# Antibody design against a mixed-charge site on F1RD40

This site on the protein with UniProt accession F1RD40 places opposite charges close together. A short acidic helix runs into a lysine-bearing loop, with more basic side chains nearby. A binder has to offset the cost of stripping water from these groups, and a charge that suits one may repel its neighbor.

Target sequence: FNISVQSGYEAISQELCVVTCLKDLTSVVDIKTSSRPAMIGSLTDGSTETFWESGDEDKNKTKSITISCVKGINASYVSVHVDNSRDIGNKVTSMIFLCGKAVEDLCRIKQIDLDSRHMGWVTSELPGGDHHVIKIELKGPENTLRVRQVKVLGWKEGESIKIAGQISASVAQQKNCEA

Starting antibody Fv: VH: QVQLVQSGAEVKKPGASVKVSCKASGYTFTDYDINWVRQATGQGLEWMGWMNPYSGSTYYAQKFQGRVTMTRNTSISTAYMELSSLRSEDTAVYYCAREAWDYNYFDYWGQGTTVTVSS VL: QSVLTQPPSVSAAPGQKVTISCSGSSSNIGDNYVSWYQQLPGTAPKLLIYDNNKRPSGIPDRFSGSKSGTSATLGITGLQTGDEADYYCGTWDSSLSAGYVFGGGTKLTVL

Computed backbone of the complex, before any changes:
Amino acid sequence: FNISVQSGYEAISQELCVVTCLKDLTSVVDIKTSSRPAMIGSLTDGSTETFWESGDEDKNKTKSITISCVKGINASYVSVHVDNSRDIGNKVTSMIFLCGKAVEDLCRIKQIDLDSRHMGWVTSELPGGDHHVIKIELKGPENTLRVRQVKVLGWKEGESIKIAGQISASVAQQKNCEA
Amino acid sequence: QVQLVQSGAEVKKPGASVKVSCKASGYTFTDYDINWVRQATGQGLEWMGWMNPYSGSTYYAQKFQGRVTMTRNTSISTAYMELSSLRSEDTAVYYCAREAWDYNYFDYWGQGTTVTVSS
Amino acid sequence: QSVLTQPPSVSAAPGQKVTISCSGSSSNIGDNYVSWYQQLPGTAPKLLIYDNNKRPSGIPDRFSGSKSGTSATLGITGLQTGDEADYYCGTWDSSLSAGYVFGGGTKLTVL
């Protein structure tokens, strides 16, 4: 994961520093899976020991997790935890991140390919702007795949911003919010 | 405006085949699966299968495996369902329905095509 | 008997409320999203509720959906004579012959 810091490239900005602390917004967004919605709780329970496993409801279509934000919720990062070392018959080897204003109007942000032994978090920075929907398309070599956690990091409109050192994107992974 | 317009009524003898067409307009045809659902007179709805217009991939309900073929012609945004070896029990109204972008519900339906199989 | 069980008919007066039940199993309603369809006499079905409880654009909020365990419920308040129709629940069934299934349908009469 990348930390962006208002660096020494501007050596010292002594006049004004702004720090925005990202919050975990996972509990205030709507999460839909392409199949087995009864297992969605495993994505948001804070445990990497539980999992959502895709179901035959997907057919041979793209498996996905879709996140919808209401007005006032601004997602900056989405993170997905997979464990290909444990989920041998349910691996995830590719993730495509998309966002936009509506499900039918999504733009591809990036693709992240994972090796067959990947274990851990996969994080995508989301572009700034007015997007309400984030979609994660998942691919693997088997008919089913598993995801163990999802987190959404961002900020809510109307929250106070403490002014400190300037830190660009990835604040939650940066942890440079100063009091 | 999304619209699905189906071909007209058909009368067939047992053992024949029928091919019903479903022309889509008002959206990008290849982005949404087409499902086929039938309804015998005075009966409920019975799902027959789906077809992906982008790839041509299909999935058929077990009951119709071996008798149904679902196809498309993307240049005219048209889906087709062909049912072979017709029996009197196949007499029904046949609907095409667009599967929503986020799967497994049908947000737009054709007007239906009556197929009558009589000896 | 349909895989999903609905009452064959329900009735109520204009302005009243009705509920229509849909009973299934863990392999269908329990594990999967439920949708509801309205079929007015002589017409094709029309989507009324998706994802258990969501309304497509153009469907008034007097129509509502809910799901508990292996049962789903369609609620209709402020009944109008134009609501006389057949109502079907539908969902994916992950059992041996996996596929989409509909309930047997419920005829609503507005007296």
């Amino acid at each position: 994961f990348n930390i962006s810091v208002q660096s020494g490239y501007e050596a010292i900005s002594q006049e004004l520093c702004v720090v925005t602390c990202l919050k975990d917004l996972t509990s205030v967004v709507d999460i839909k899976t392409s199949s087995r919605p009864a297992m969605i709780g495993s994505l948001t329970d804070g445990s990497t020991e539980t999992f959502w496993e895709s179901g035959d409801e997907d057919k041979n279509k793209t498996k996905s997790i879709t996140i919808s934000c209401v007005k006032g919720i601004n997602a900056s990062y989405v993170s997905v935890h997979v464990d290909n070392s444990r989920d041998i018959g349910n691996k995830v080897t590719s993730m495509i991140f998309l966002c936009g204003k509506a499900v039918e109007d999504l733009c591809r942000i990036k693709q992240i390919d994972l090796d067959s032994r990947h274990m851990g978090w996969v994080t995508s920075e989301l572009p700034g702007g007015d997007h309400h929907v984030i979609k994660i398309e998942l691919k693997g070599p088997e008919n089913t795949l598993r995801v163990r956690q999802v987190k959404v990091l961002g900020w809510k409109e109307g929250e106070s911003i403490k002014i400190a050192g300037q830190i660009s994107a990835s604040v939650a992974q940066q942890k440079n919010c100063e009091a | 405006q999304v619209q699905l317009v189906q071909s007209g009524a058909e009368v067939k003898k047992p053992g024949a085949s029928v091919k019903v067409s479903c022309k889509a307009s008002g959206y990008t045809f290849t982005d949404y699966d087409i499902n086929w659902v039938r309804q015998a007179t005075g009966q409920g709805l019975e799902w027959m299968g789906w077809m992906n217009p982008y790839s041509g991939s299909t999935y058929y309900a077990q009951k119709f495996q071996g008798r149904v073929t679902m196809t498309r012609n993307t240049s005219i945004s048209t889906a087709y369902m062909e049912l072979s070896s017709l029996r009197s029990e196949d007499t029904a109204v046949y609907y095409c329905a667009r599967e929503a972008w986020d799967y497994n519900y049908f947000d737009y339906w054709g007007q239906g095509t009556t197929v009558t199989v009589s000896s | 008997q349909s895989v999903l069980t609905q009452p064959p008919s329900v009735s109520a007066a204009p302005g009243q409320k009705v509920t229509i039940s849909c009973s299934g199993s863990s392999s269908n309603i329990g594990d999967n999203y439920v949708s509801w369809y309205q079929q007015l006499p002589g017409t094709a079905p029309k989507l009324l509720i998706y994802d258990n409880n969501k309304r497509p654009s153009g469907i008034p909020d007097r129509f509502s959906g809910s799901k508990s365990g292996t049962s789903a419920t369609l609620g209709i308040t402020g009944l109008q004579t134009g609501d006389e129709a057949d109502y079907y629940c539908g969902t994916w069934d992950s059992s041996l012959s996996a596929g989409y299934v509909f309930g047997g349908g419920t005829k609503l009469t507005v007296l």

Numbering is sequential along each chain, without an antibody numbering scheme. Every structure and binding outcome here comes from computational prediction rather than measurement.

At the start, heavy-chain E99 pairs with target K59 and K61, while heavy-chain D102 and light-chain D51 pair with target K32. Light-chain W92 lies against target D56, E57 and K59. Each candidate is built from and compared with the working design, the best so far.

## The heavy-chain loops and the neighboring light-chain rim

Heavy-chain S57→D + Y59→H + A100→D comes out ahead in the prediction and becomes the working design. D100 gains a backbone hydrogen bond to target K61, D57 only grazes target N60 as serine did, and position 59 remains without a lasting contact. Heavy-chain D33 switches its salt bridge from target K61 to K59, and heavy-chain D102 gains one with target K135. Extra negative charge may suit these lysines, but no single change can be credited.

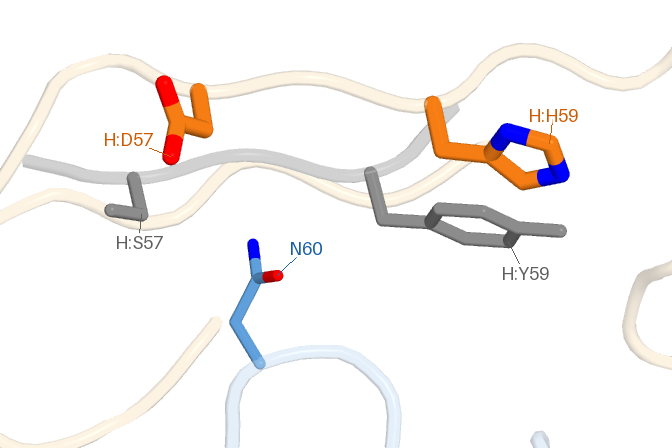
Heavy-chain S57→D + Y59→H near target N60, with old side chains gray, new ones orange and target residues blue. Only one of the repeated predictions is pictured each time, with dashes for its possible hydrogen bonds; the text counts only contacts that most of the models share.

Heavy-chain N104→K + light-chain G30→I + N32→Y + Y33→W ranks far worse and is dropped. In the working design, heavy-chain N104 and light-chain N32 and Y33 all contact target E57, while light-chain G30 skims target A38. Enlarging them together may crowd this patch, though the candidate yields no reliable structure to confirm it.

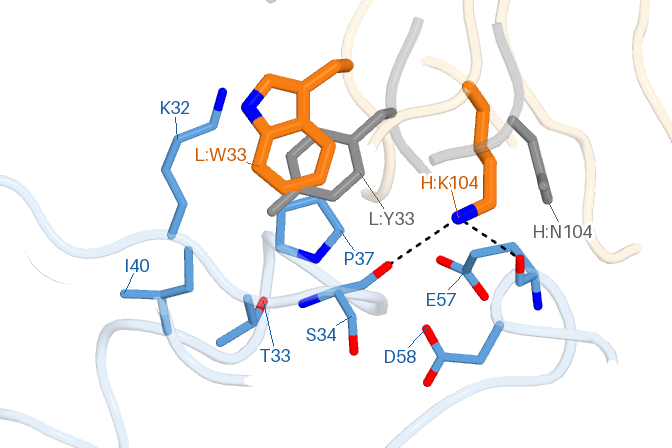
Light-chain Y33→W + heavy-chain N104→K among target residues including K32, P37 and E57.

Heavy-chain H59→Y + D100→G + N104→Q comes out far behind in the prediction and is discarded. Beforehand, D100 hydrogen-bonds through its backbone to target K61, and N104 bonds to the backbone of target E57. The altered antibody cannot be placed with confidence, so contacts do not reveal the cause.

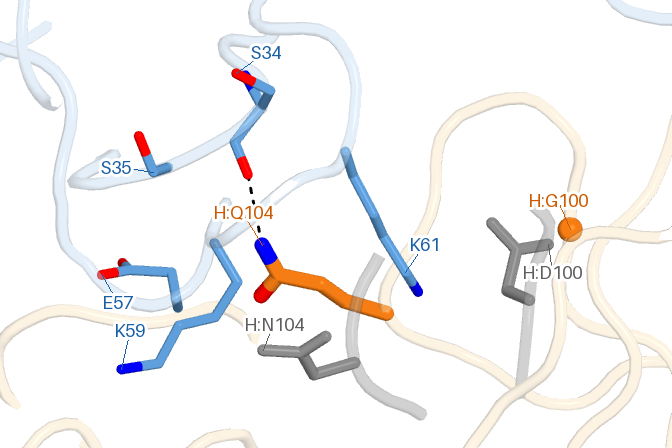
Heavy-chain N104→Q + D100→G with target S34, S35, E57, K59 and K61.

Heavy-chain H59→Y + D100→G + light-chain G90→A + Y100→F is expected to help slightly and is carried forward. The restored Y59 rests against target K59, G100 loses the bond to target K61, and neither light-chain position holds a steady contact. Heavy-chain D33 and W50 shift from target K59 to K61, and heavy-chain W101 bonds to the backbone of target V103. The changes shared with the previous candidate are therefore tolerable in this combination.

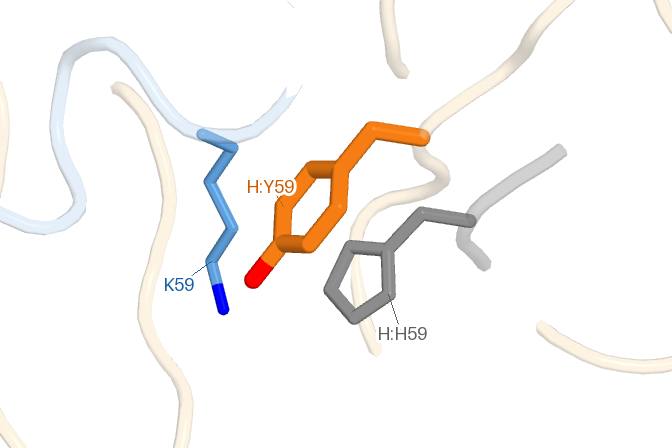
Heavy-chain H59→Y beside target K59.

Heavy-chain W50→Q + Y59→D + light-chain G30→M + N32→W gives a far poorer predicted binder and is not kept. It removes the rings lying against target K61 and K59 and adds bulk near target A38 and E57. Either could be costly, but the modelled arrangement is too uncertain to tell.

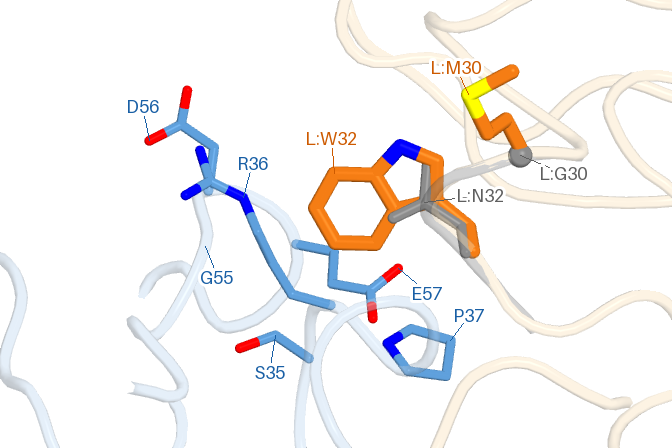
Light-chain N32→W + G30→M near target residues including R36, P37, D56 and E57.

Heavy-chain S55→E + light-chain A90→G + F100→Y ranks worse, leaving the working design in place. None of these positions steadily touches the target, before or after. The effect may be indirect: heavy-chain W50 and Y59 lose their packing against the target lysines, although heavy-chain D102 gains a salt bridge with target K135.

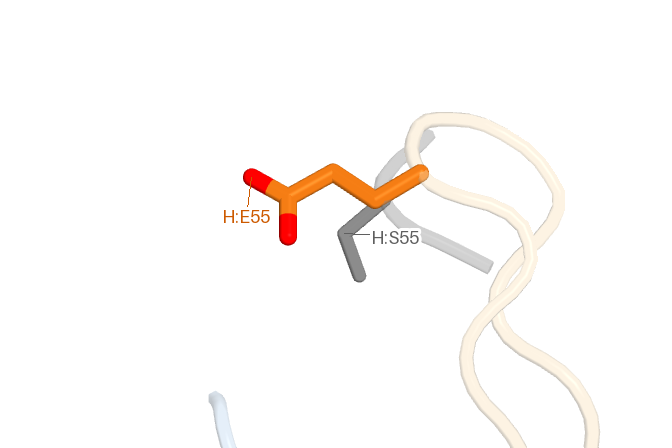
Heavy-chain S55→E, with no target residue close enough to draw.

## The light chain at the acidic helix and its surroundings

Light-chain N32→K + S35→H + A90→G + F100→Y is predicted to stabilize the complex and becomes the working design. Where asparagine simply rests against target E57, lysine keeps that packing and adds salt bridges with target D56 and E57, despite the like charge of target R36 nearby. The other changed positions make no lasting contact, and 90 and 100 are back to their starting residues. Charge pairing is the likeliest explanation, though the lysine is not tested alone.

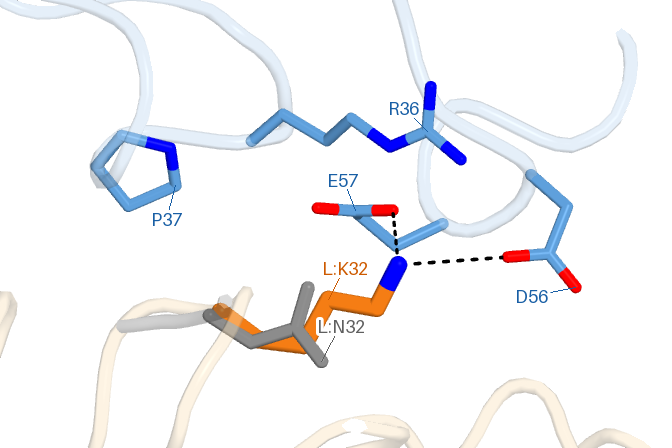
Light-chain N32→K with target R36, P37, D56 and E57.

Heavy-chain D31→N + light-chain K32→H + H35→S is expected to hurt and is set aside. The new histidine touches and hydrogen-bonds to target E57, but the salt bridges to the helix disappear. The other changed positions have no steady target partner. A mostly neutral histidine probably compensates the acidic pair less well than lysine.

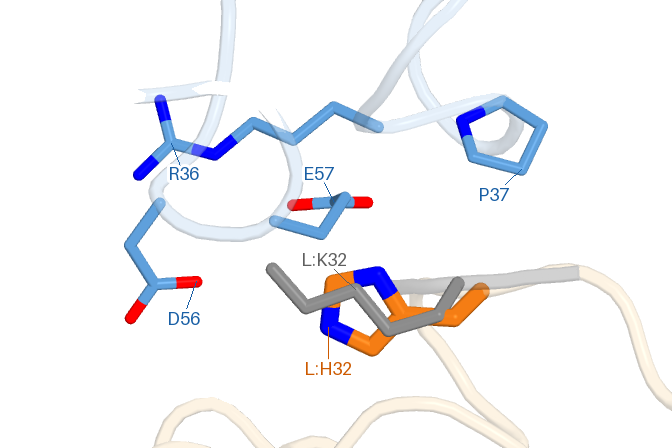
Light-chain K32→H with target R36, P37, D56 and E57.

Heavy-chain W50→D + light-chain D31→Y + K54→E is predicted to destabilize the complex and is not adopted. D50 gains a salt bridge with target K59 as heavy-chain D33 loses its own, and position 54 swaps its charge partner from target D30 to target K32. Y31 gives up a salt bridge with target R36 for packing against target A38 and M39. That loss may matter, since the new charge pairs largely replace old ones.

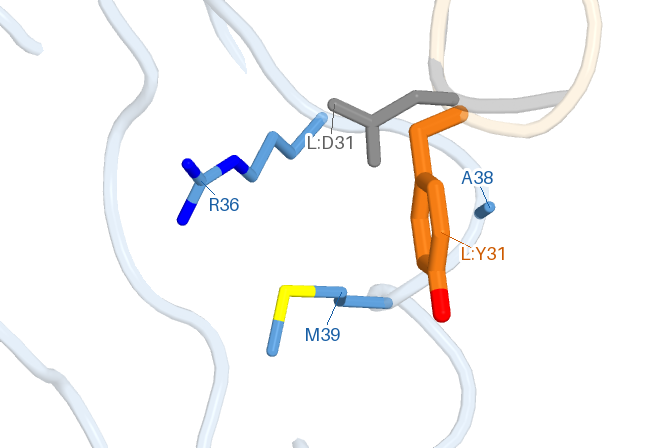
Light-chain D31→Y beside target R36, A38 and M39.

## Heavy-chain CDR-H3 and nearby positions

Heavy-chain W101→F + light-chain Y100→V ranks about the same, so the working design stays. Phenylalanine cannot make tryptophan's hydrogen bond to the backbone of target V103, but it still lies against that residue and also reaches target E104. Light-chain position 100 remains without a steady contact. A smaller aromatic ring appears sufficient here.

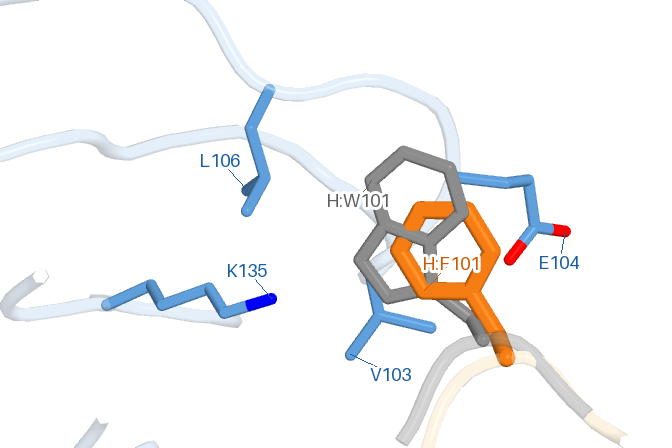
Heavy-chain W101→F among target V103, E104, L106 and K135.

Heavy-chain Y105→F + light-chain K32→N + H35→S comes out behind in the prediction and is dropped. Either ring at position 105 only brushes target K32. The asparagine still touches target E57 but forfeits the salt bridges with D56 and E57, and light-chain D31 loses its bridge to target R36. This again suggests that the lysine matters, although light-chain H35 leaves with it.

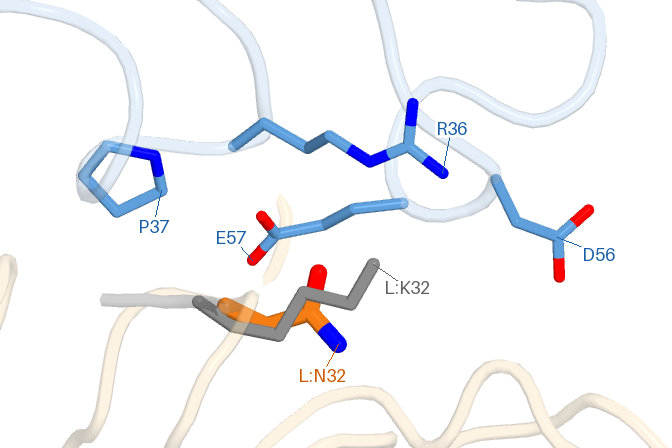
Light-chain K32→N with target R36, P37, D56 and E57.

Heavy-chain N104→Q + light-chain H35→R + Y100→V comes out roughly level in the prediction and is not retained. N104 by now makes only glancing contacts, whereas glutamine bonds to the backbone of target S34 and leans on target E57. Neither light-chain position engages the target steadily. The new contacts bring no net gain, but the earlier large setback involving N104→Q evidently depends on its context.

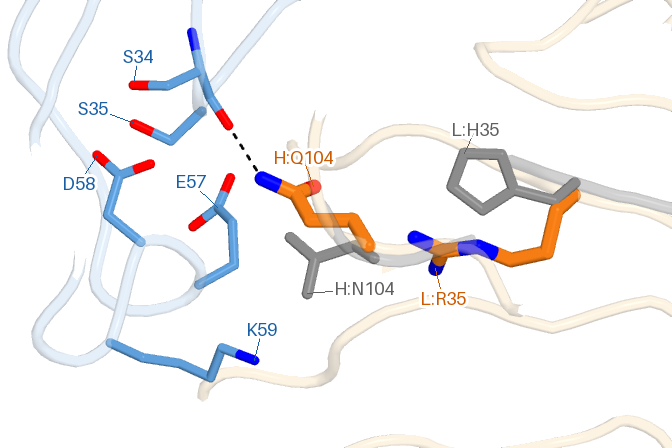
Heavy-chain N104→Q + light-chain H35→R with target S34, S35, E57, D58 and K59.

Heavy-chain N35→H + N104→P ranks slightly better and is carried forward. Proline settles against target E57, while position 35 has no lasting contact in either form. Heavy-chain W101, D102 and Y103 gain hydrogen bonds to target K32, S64 and E57 respectively, though each loses another contact. Proline restricts the backbone and may favor this loop arrangement, but its effect cannot be separated from the histidine's.

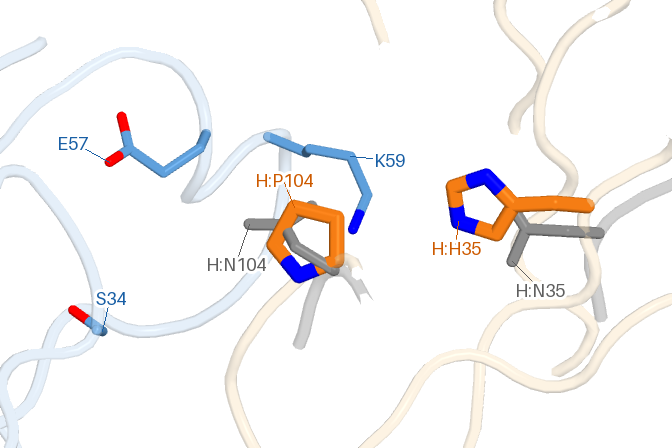
Heavy-chain N104→P + N35→H near target S34, E57 and K59.

## Heavy-chain CDR-H2 at the lysine loop

Heavy-chain W50→E leaves the ranking essentially unchanged and is not taken up. Glutamate keeps the packing against target K59 and forms salt bridges with target K59 and K61. Meanwhile, heavy-chain D33 and E99 lose their bridges to K59, and heavy-chain D57 loses its hydrogen bond to target N60. Like aspartate at this position, the added acid seems to compete for a lysine that already has partners.

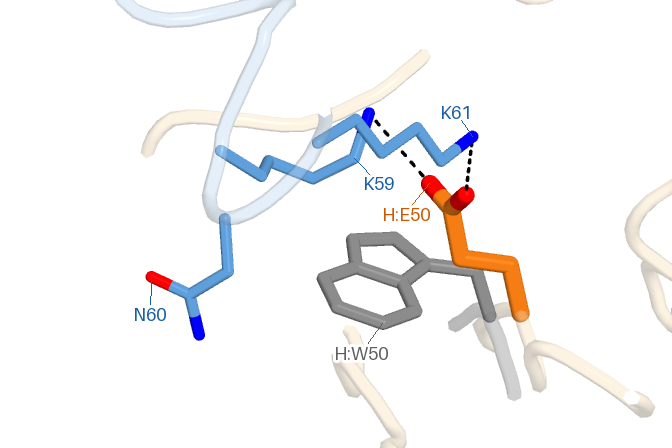
Heavy-chain W50→E facing target K59, N60 and K61.

## The whole interface

The best design overall carries heavy-chain N35→H + S57→D + A100→G + N104→P and light-chain N32→K + S35→H. It ranks far better than the start, and its interface is predicted with confidence.

Final sequence: VH: QVQLVQSGAEVKKPGASVKVSCKASGYTFTDYDIHWVRQATGQGLEWMGWMNPYSGDTYYAQKFQGRVTMTRNTSISTAYMELSSLRSEDTAVYYCAREGWDYPYFDYWGQGTTVTVSS VL: QSVLTQPPSVSAAPGQKVTISCSGSSSNIGDKYVHWYQQLPGTAPKLLIYDNNKRPSGIPDRFSGSKSGTSATLGITGLQTGDEADYYCGTWDSSLSAGYVFGGGTKLTVL

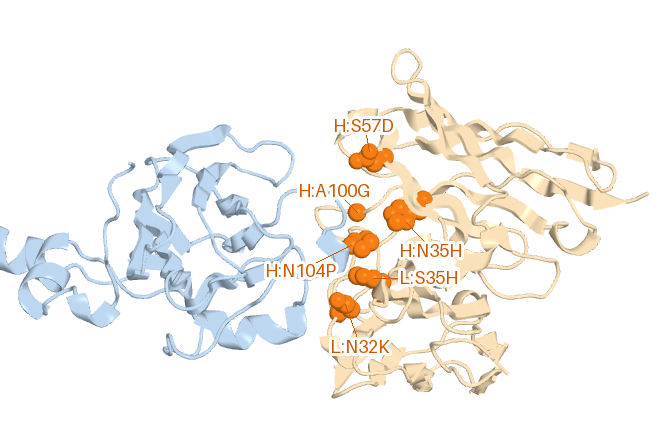
The whole final complex, with the target pale blue, the binder pale orange and side chains that differ from the start as orange spheres.

The predictions favor matching charge patch by patch. At target D56 and E57, they prefer lysine at light-chain 32 to asparagine or histidine, with the caveat that light-chain 35 changes in each comparison. Light-chain W92 and S94 supply hydrogen bonds there, and W92 adds a broad packing surface. The target's basic residues take acidic partners: heavy-chain D33 and E99 for K59 and K61, heavy-chain D102 for K135, light-chain D31 for R36, and light-chain D51 for K32. Most of these are never varied, so their case rests on modelled contacts, as does that of the polar heavy-chain N52 and D57 at target N60.

Elsewhere the predictions allow some freedom. Heavy-chain 101 accepts tryptophan or phenylalanine against target V103, heavy-chain 50 accepts tryptophan or glutamate, and heavy-chain P104 together with H35 has a slight edge. They give no support to adding acids around lysines that are already paired, and they disfavor combinations that put bulky residues at light-chain 30 and 32 or surrender the salt bridges to target D56, E57 and R36.